The target was a heavy metal-responsive transcriptional regulator from a Chthoniobacterales bacterium.

Target sequence: MRRSETIRRESDADRGGGRARHVRGKNFPRAGRDVDSGGCVKPKPLLIGQLAASAGIKSDSVRFYERCGLLPKPQRSAAGYRVYDGAAVSRLRFIKRAQSLGFSLDEVRRILSLQGQGKATCQSVLAIAAATLHETEVKLRELQKFRDSLAENVKRWERLPARRRCAAEFCGLIESSS

Starting binder sequence: MRAALKKLARLAYTKSMRSNVEAYLKIADNDGDDDDDDGGFTDAAFMRFLFENYPDEVRFILSQ

Backbone model:
Amino acid sequence: MRRSETIRRESDADRGGGRARHVRGKNFPRAGRDVDSGGCVKPKPLLIGQLAASAGIKSDSVRFYERCGLLPKPQRSAAGYRVYDGAAVSRLRFIKRAQSLGFSLDEVRRILSLQGQGKATCQSVLAIAAATLHETEVKLRELQKFRDSLAENVKRWERLPARRRCAAEFCGLIESSS
Amino acid sequence: MRAALKKLARLAYTKSMRSNVEAYLKIADNDGDDDDDDGGFTDAAFMRFLFENYPDEVRFILSQ
Repeated sequence: MRRSETIRRESDADRGGGRARHVRGKNFPRAGRDVDSGGCVKPKPLLIGQLAASAGIKSDSVRFYERCGLLPKPQRSAAGYRVYDGAAVSRLRFIKRAQSLGFSLDEVRRILSLQGQGKATCQSVLAIAAATLHETEVKLRELQKFRDSLAENVKRWERLPARRRCAAEFCGLIESSS
Repeated sequence: MRAALKKLARLAYTKSMRSNVEAYLKIADNDGDDDDDDGGFTDAAFMRFLFENYPDEVRFILSQ
């Protein structure tokens, strides 16, 4: 077995600016190499731009989720910058996906709480999705009722003689409707 | 920008978008936090978030 590279040199595409090193691929980026310290958080501290890129979102989204309480407050570097770790990447990817599927912030918060306790979350997720589908179906039905009522009124108003339309104090179409 | 966000909060039909807009407006009314040292999270930044994540709904509502 040649451990030729399981440890690469991380292309570190991020230098300068404080990009530390490396994120890519799935939730387990990589290759355990020098997993050394770049700050107080091991092994791969991330600044907010690196976190956002690793999670496939923009930095603005990271700040929004943090202010909403979905992401724990990060530690700060000695220079005062927010510093994150790989658990934050996984959490943000989950948040983005859950929200794209229609879960509210409170629902996402509940799911993350269950996951943090090591509990099976899929039954809870399915129950939330089913309730959301039902709620959506109810709203769709109410909107369809309104559309149908409006369509019927428009048909009736189009048949109303012009003389009746204009005889009322405000608008004969509305005043003659009950 | 804030008037558009209030319109979105009133007319949003996707639960997650409405939840996000309502949460943002509550935060924006309470103002910043010192952990946003670059000037905080602005209405413009949040509008970009909404266009990226809910493009069709935002465009539909704001076109009304």

All structures and binding effects described here were computed, and none was measured experimentally.

The binder mutations K15→R and N20→R were expected to hurt greatly relative to the starting design, which remained the reference. K15 had formed a salt bridge with target E107 and a hydrogen bond to target T132, while N20 lay against target F64 and hydrogen-bonded to target Q99. The variant could not be placed reliably, perhaps because arginine was too bulky at one or both of these helix 2 sites.

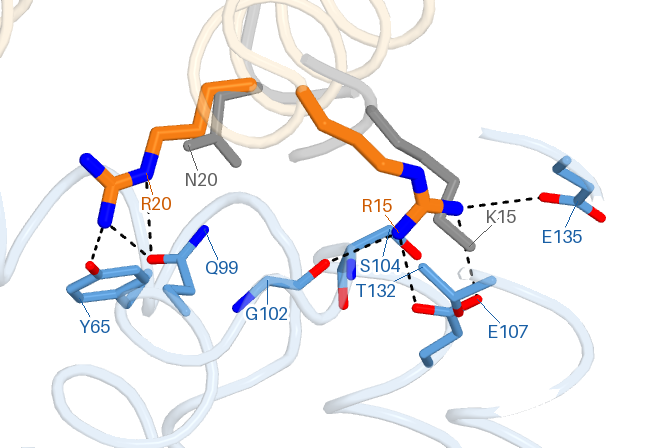
K15→R and N20→R near target Q99, S104, E107 and T132, with old side chains in gray, new ones in orange and target residues in blue. Dashes in these pictures mark polar contacts in a single prediction; a bond that most other predictions lack is treated as absent in the text.

R18→E with D35→P was expected to hurt, and the variant's position on the target was uncertain. Reversing the charge of R18 in helix 2 might have eased repulsion from target K139, but proline could not keep the salt bridge between loop residue D35 and target K73.

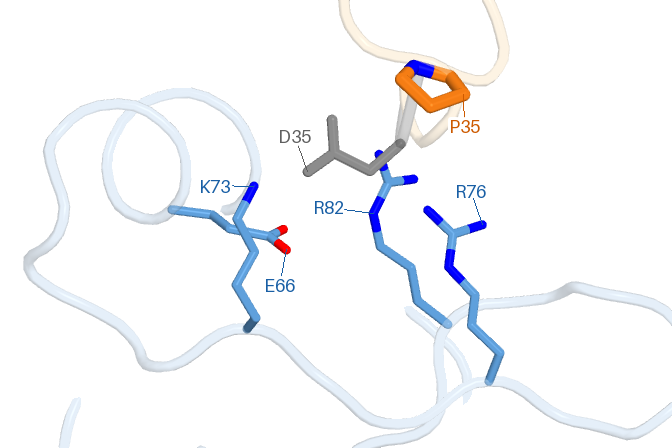
D35→P, overlaid on the reference pose, with target E66, K73, R76 and R82.

A variant carrying S16→L and D35→N was expected to hurt severely. S16 in helix 2 had rested on target G102 and hydrogen-bonded to the backbone of target Q99. No dependable complex emerged, but leucine lacked the hydroxyl for that bond, and asparagine lacked the charge to pair with target K73.

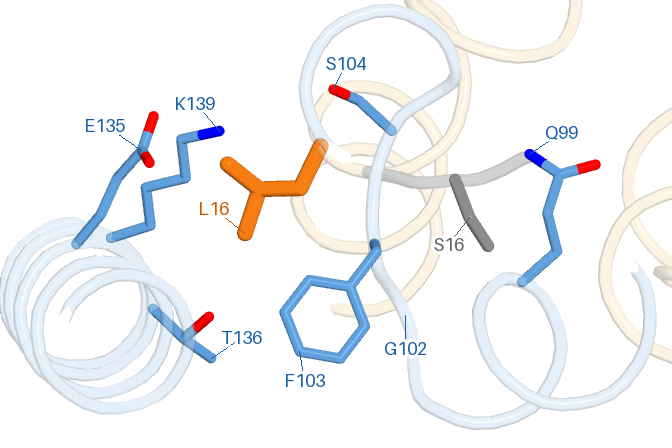
S16→L, overlaid on the reference pose, with target Q99, G102, F103 and S104.

Together, S19→Q and A45→Y were expected to hurt substantially. S19 in helix 2 had hydrogen-bonded to the backbone of target L105, and A45 in helix 3 had sat against target D60. Larger side chains may have crowded these close approaches, although the modelled complex was too uncertain to show it.

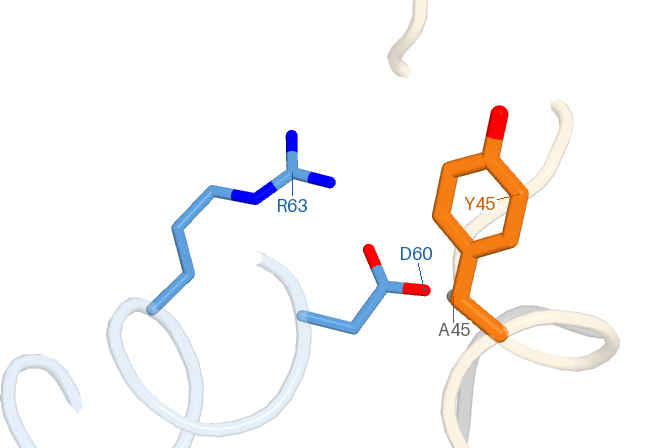
A45→Y, overlaid on the reference pose, with target D60 and R63.

Combining N20→E with D34→L was expected to hurt, and left the binding mode unresolved. Loop residue D34 had only grazed target R76, whereas N20 had engaged target F64 and Q99. A negative charge beside the aromatic ring was one plausible cost.

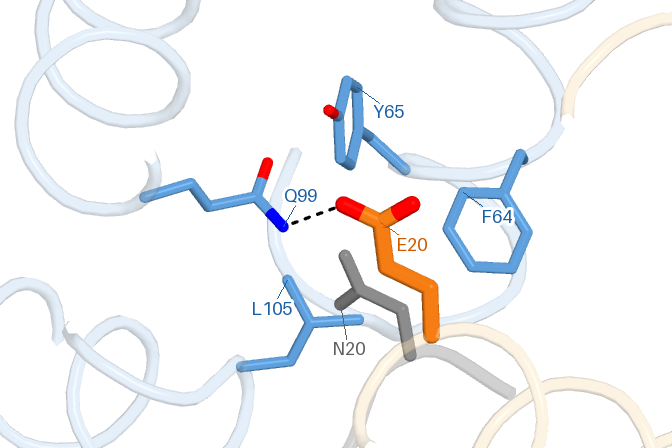
N20→E with target F64, Y65, Q99 and L105.

The loop mutations G32→N and G40→P were expected to help, and this variant became the reference. N32 made no lasting contact, and P40, like the glycine, only brushed target R63. Nearby, however, the backbone of binder G39 gained a hydrogen bond to target R63, and binder F41 settled against target R67. Replacing flexible glycines may have steadied the loop in a useful shape.

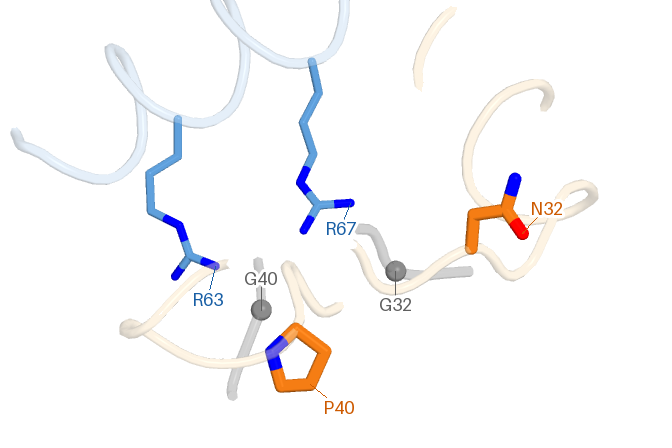
G40→P and G32→N with target R63 and R67.

As a group, L5→I, F46→M, E52→D and Y54→F were expected to help, and all were carried forward. In helix 3, D52 formed a salt bridge with target K58, which glutamate had merely leaned on, and M46 kept the contact with target F64. I5 in helix 1 stayed off the interface, and loop residue F54 stayed at its margin. Binder Y24 gained contact with target F64, while binder S16 traded packing against target Q99 for a hydrogen bond to the backbone of target F103. No single mutation could be credited.

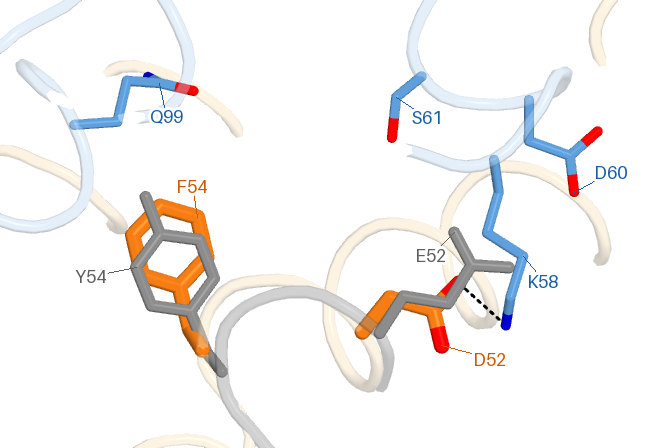
E52→D and Y54→F with target K58, D60, S61 and Q99.

I27→L and A45→S were expected to make little difference and were not kept. In helix 2, L27 retained contact with target R67 but not target C68, while S45 skimmed target D60 and R63. The salt bridge from binder D52 to target K58 disappeared, suggesting that it was not decisive alone.

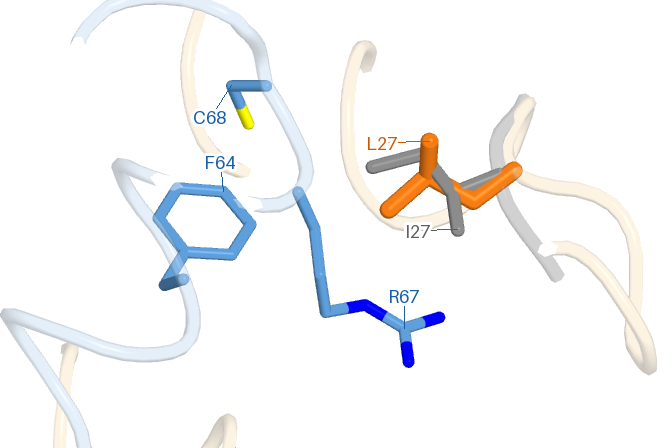
I27→L with target F64, R67 and C68.

The set S16→N, A23→Y, Y24→W and D36→E was expected to hurt. N16 preserved serine's bonds to the target backbone, W24 stayed on target F64, Y23 added hydrogen bonds to target D106 and R109, and the E36 backbone bonded to target R76. However, binder K15, S19 and N20 lost their packing against target T132, S104 and F64, respectively. The larger residues may have made new contacts at the expense of the fit of helix 2.

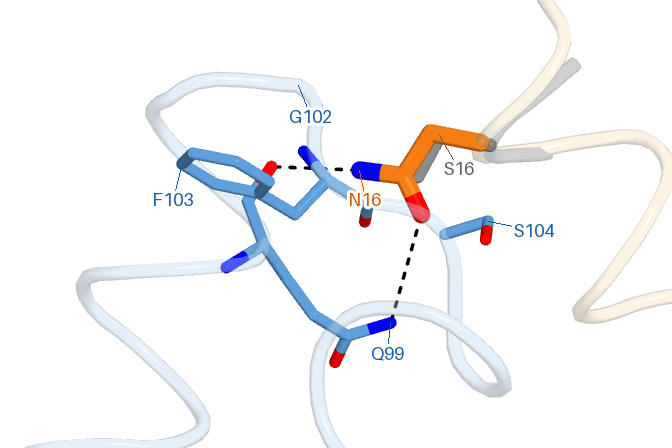
S16→N with target Q99, G102, F103 and S104, the reference binder overlaid on the variant's pose.

Introducing N20→Y, D34→W, F41→Q and F54→L was expected to hurt greatly, and gave no trustworthy placement. D34 and F54 had been peripheral, but F41 had spread across target D60, R63, F64 and R67, and N20 had fitted against target F64 and L105. Lost hydrophobic packing at position 41 and crowding at position 20 were both possible causes.

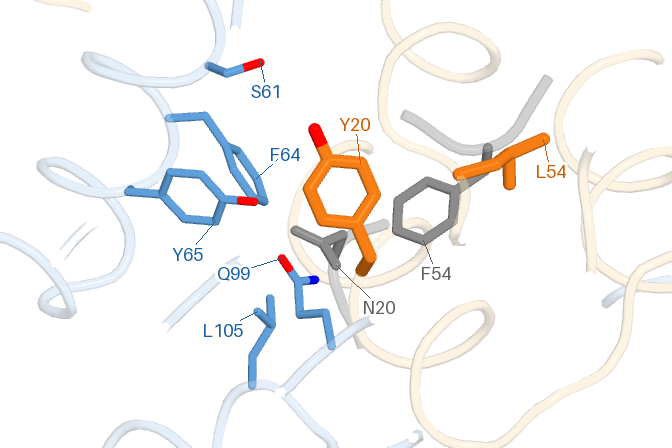
N20→Y and F54→L with target F64, Y65, Q99 and L105.

In the loop, D38→Q with G39→Y was expected to hurt. Q38 gave up the salt bridge with target R82, and Y39 lost the backbone hydrogen bond to target R63. Binder F41 also came away from target R63 and R67, and the salt bridge with target R76 passed from binder D37 to D36, consistent with a rearranged loop.

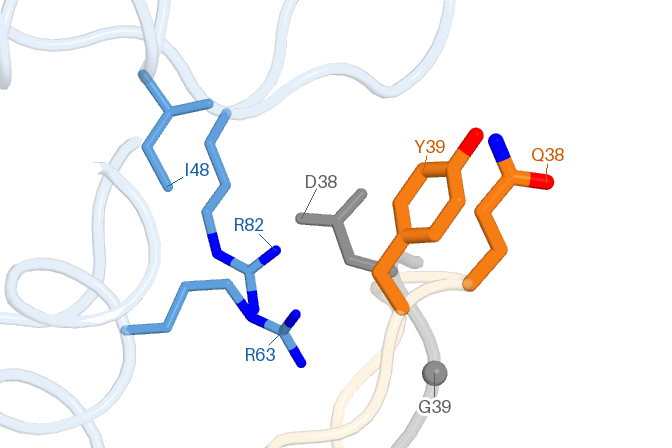
G39→Y and D38→Q with target I48, R63 and R82.

R18→K, I27→R, R48→D and F54→Y were jointly expected to hurt badly. With no reliable complex to inspect, charge offered a likely explanation. R27 put a positive group where isoleucine had lain against target R67, and D48 in helix 3 replaced a salt bridge to target D60 with a like charge.

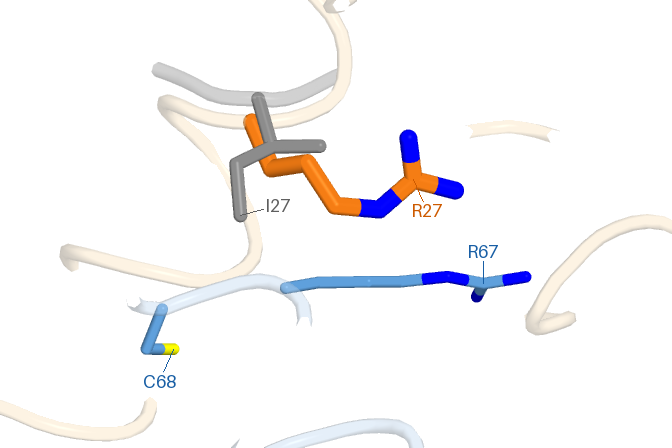
I27→R with target R67 and C68.

Pairing D37→N with M46→E was expected to hurt severely, and the variant found no convincing orientation. Asparagine removed the charge that had paired with target R76, while glutamate introduced one where methionine had covered target F64. Either change could have been costly.

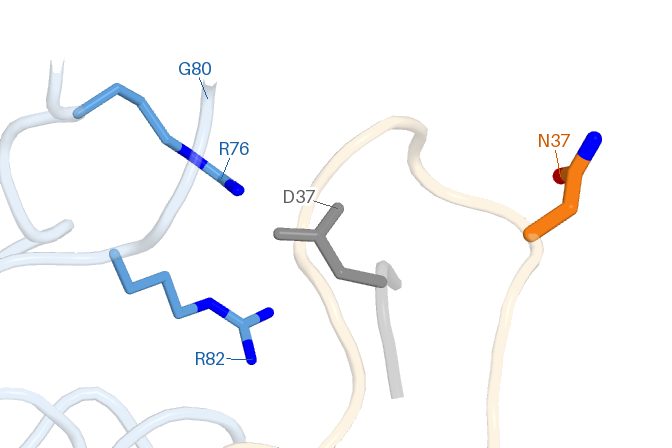
D37→N, overlaid on the reference pose, with target R76, G80 and R82.

N20→A together with F41→I was expected to help, giving a new reference. A20 still met target F64, without asparagine's contacts to target Q99 and L105. I41 held target R63, F64 and R67 and released target D60, against which binder A45 now packed. Binder N53 lost a hydrogen bond to target S61. The contacts did not readily explain the gain, though compact nonpolar residues may have fitted better around target F64.

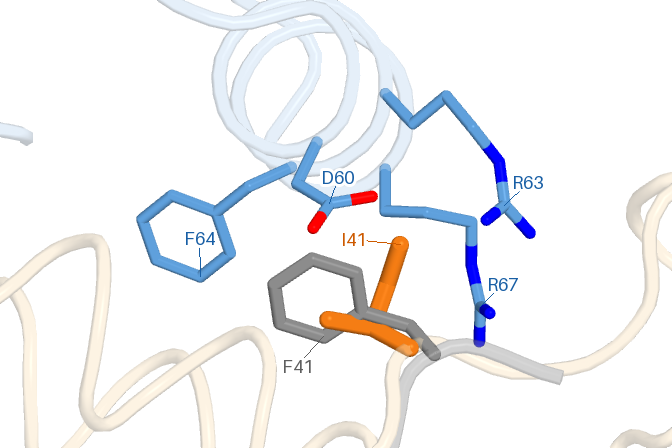
F41→I with target D60, R63, F64 and R67.

The mutations S19→D and F49→I were expected to hurt greatly, and no credible binding mode was obtained. Aspartate could not donate a side-chain hydrogen bond as serine could, and brought a charge close to the backbone of target L105. Isoleucine may also have been too short to replace F49 of helix 3 against target S61, F64 and Y65.

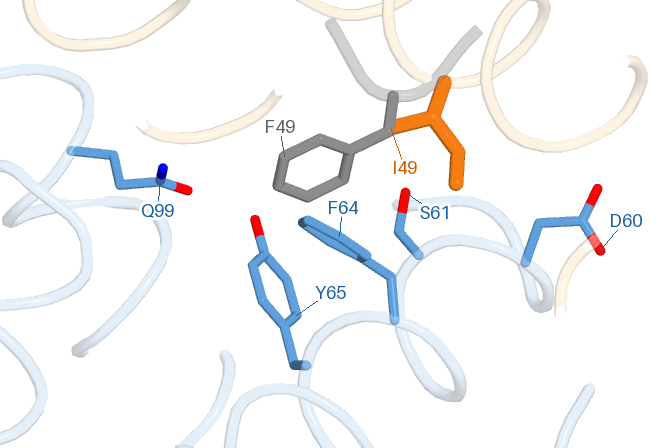
F49→I with target D60, S61, F64 and Y65.

G39→A with D52→P was expected to hurt substantially, leaving the complex poorly defined. Alanine may have disfavored the loop shape that let the G39 backbone bond to target R63. Proline removed the charge paired with target K58 and could have distorted helix 3.

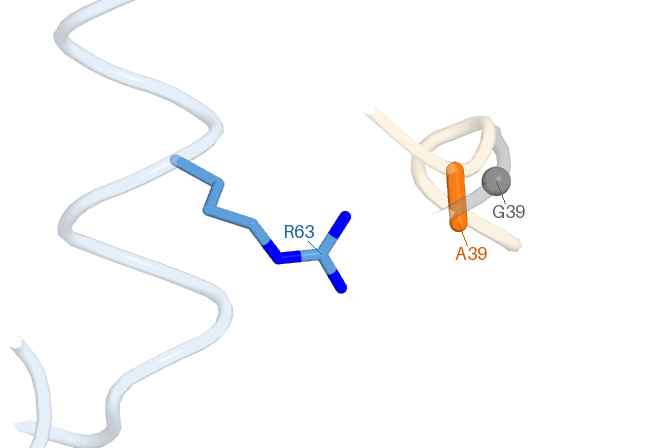
G39→A with target R63.

Applied together, I27→W, N32→I, A45→R and F49→I were expected to hurt. The binder shifted, with W27 reaching target F64 and C68 as well as R67, which I32 touched only lightly. R45 formed a salt bridge with target D60 but approached the positive target R63. I49 met target D60 in place of S61, F64 and Y65, and binder Y24 left target F64. The lost aromatic packing may have outweighed the gains, which included new contacts by binder K15, S16 and N53.

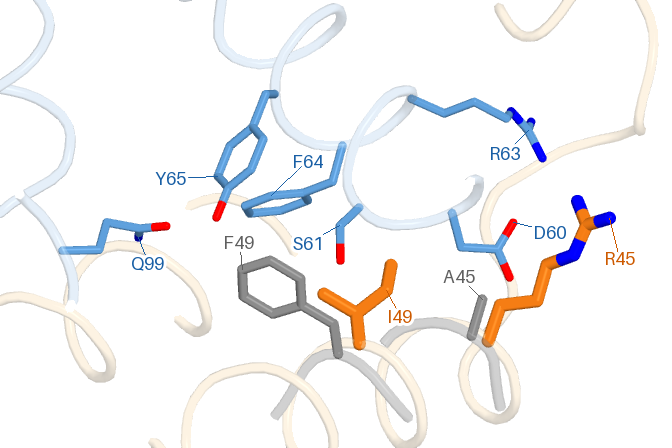
F49→I and A45→R with target D60, S61, R63, F64 and Y65.

D37→E and N53→H were expected neither to help nor to hurt appreciably, so the reference stood. E37 conserved the salt bridge with target R76. H53 in helix 3 hydrogen-bonded to target Y65, which asparagine had scarcely reached, without evident net benefit.

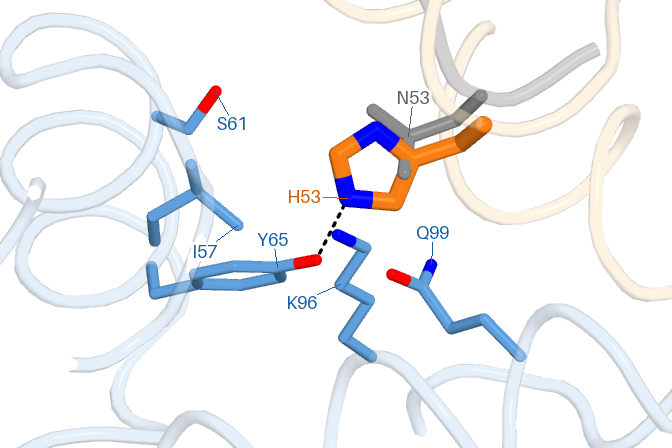
N53→H with target S61, Y65, K96 and Q99.

The best design was the variant that introduced N20→A and F41→I, having inherited L5→I, G32→N, G40→P, F46→M, E52→D and Y54→F. It was predicted to be far better than the start, and its interface was modelled with confidence.

Final binder sequence: MRAAIKKLARLAYTKSMRSAVEAYLKIADNDNDDDDDDGPITDAAMMRFLFDNFPDEVRFILSQ

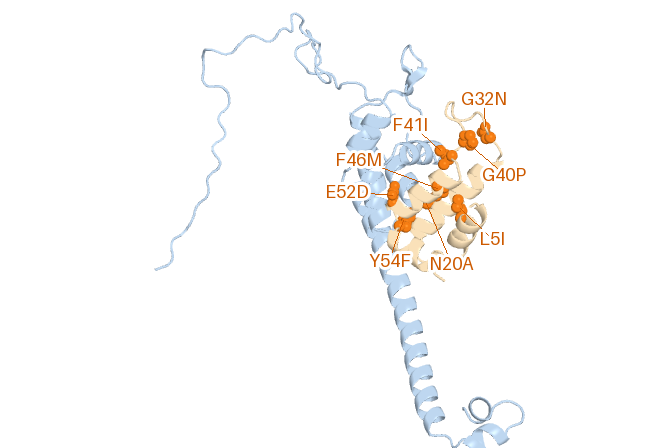
The final complex, with the target in pale blue, the binder in pale orange and side chains that differ from the start as orange spheres.

Overall, the predictions favored nonpolar packing around target F64, supplied by binder A20, Y24, I41, M46 and the aromatic F49, with binder I27 against target R67. In helix 2, they favored small polar residues, S16 and S19, bonding to the target backbone, and a positive K15 facing target E107. In the loop, they favored acidic D36, D37 and D38 opposite target R63, R76 and R82, followed by G39 and P40. In helix 3, a small A45 and a positive R48 suited target D60, and an acidic D52 faced target K58. Because mutations always came in combination, these preferences remained inferences. The predictions disfavored variants with bulky or charged residues at binder position 20, larger residues at 16, 19 or 39, polar ones at 41 or 46, isoleucine at 49, neutralized acids at 35, 37 or 38, or like charges facing target D60 and R67.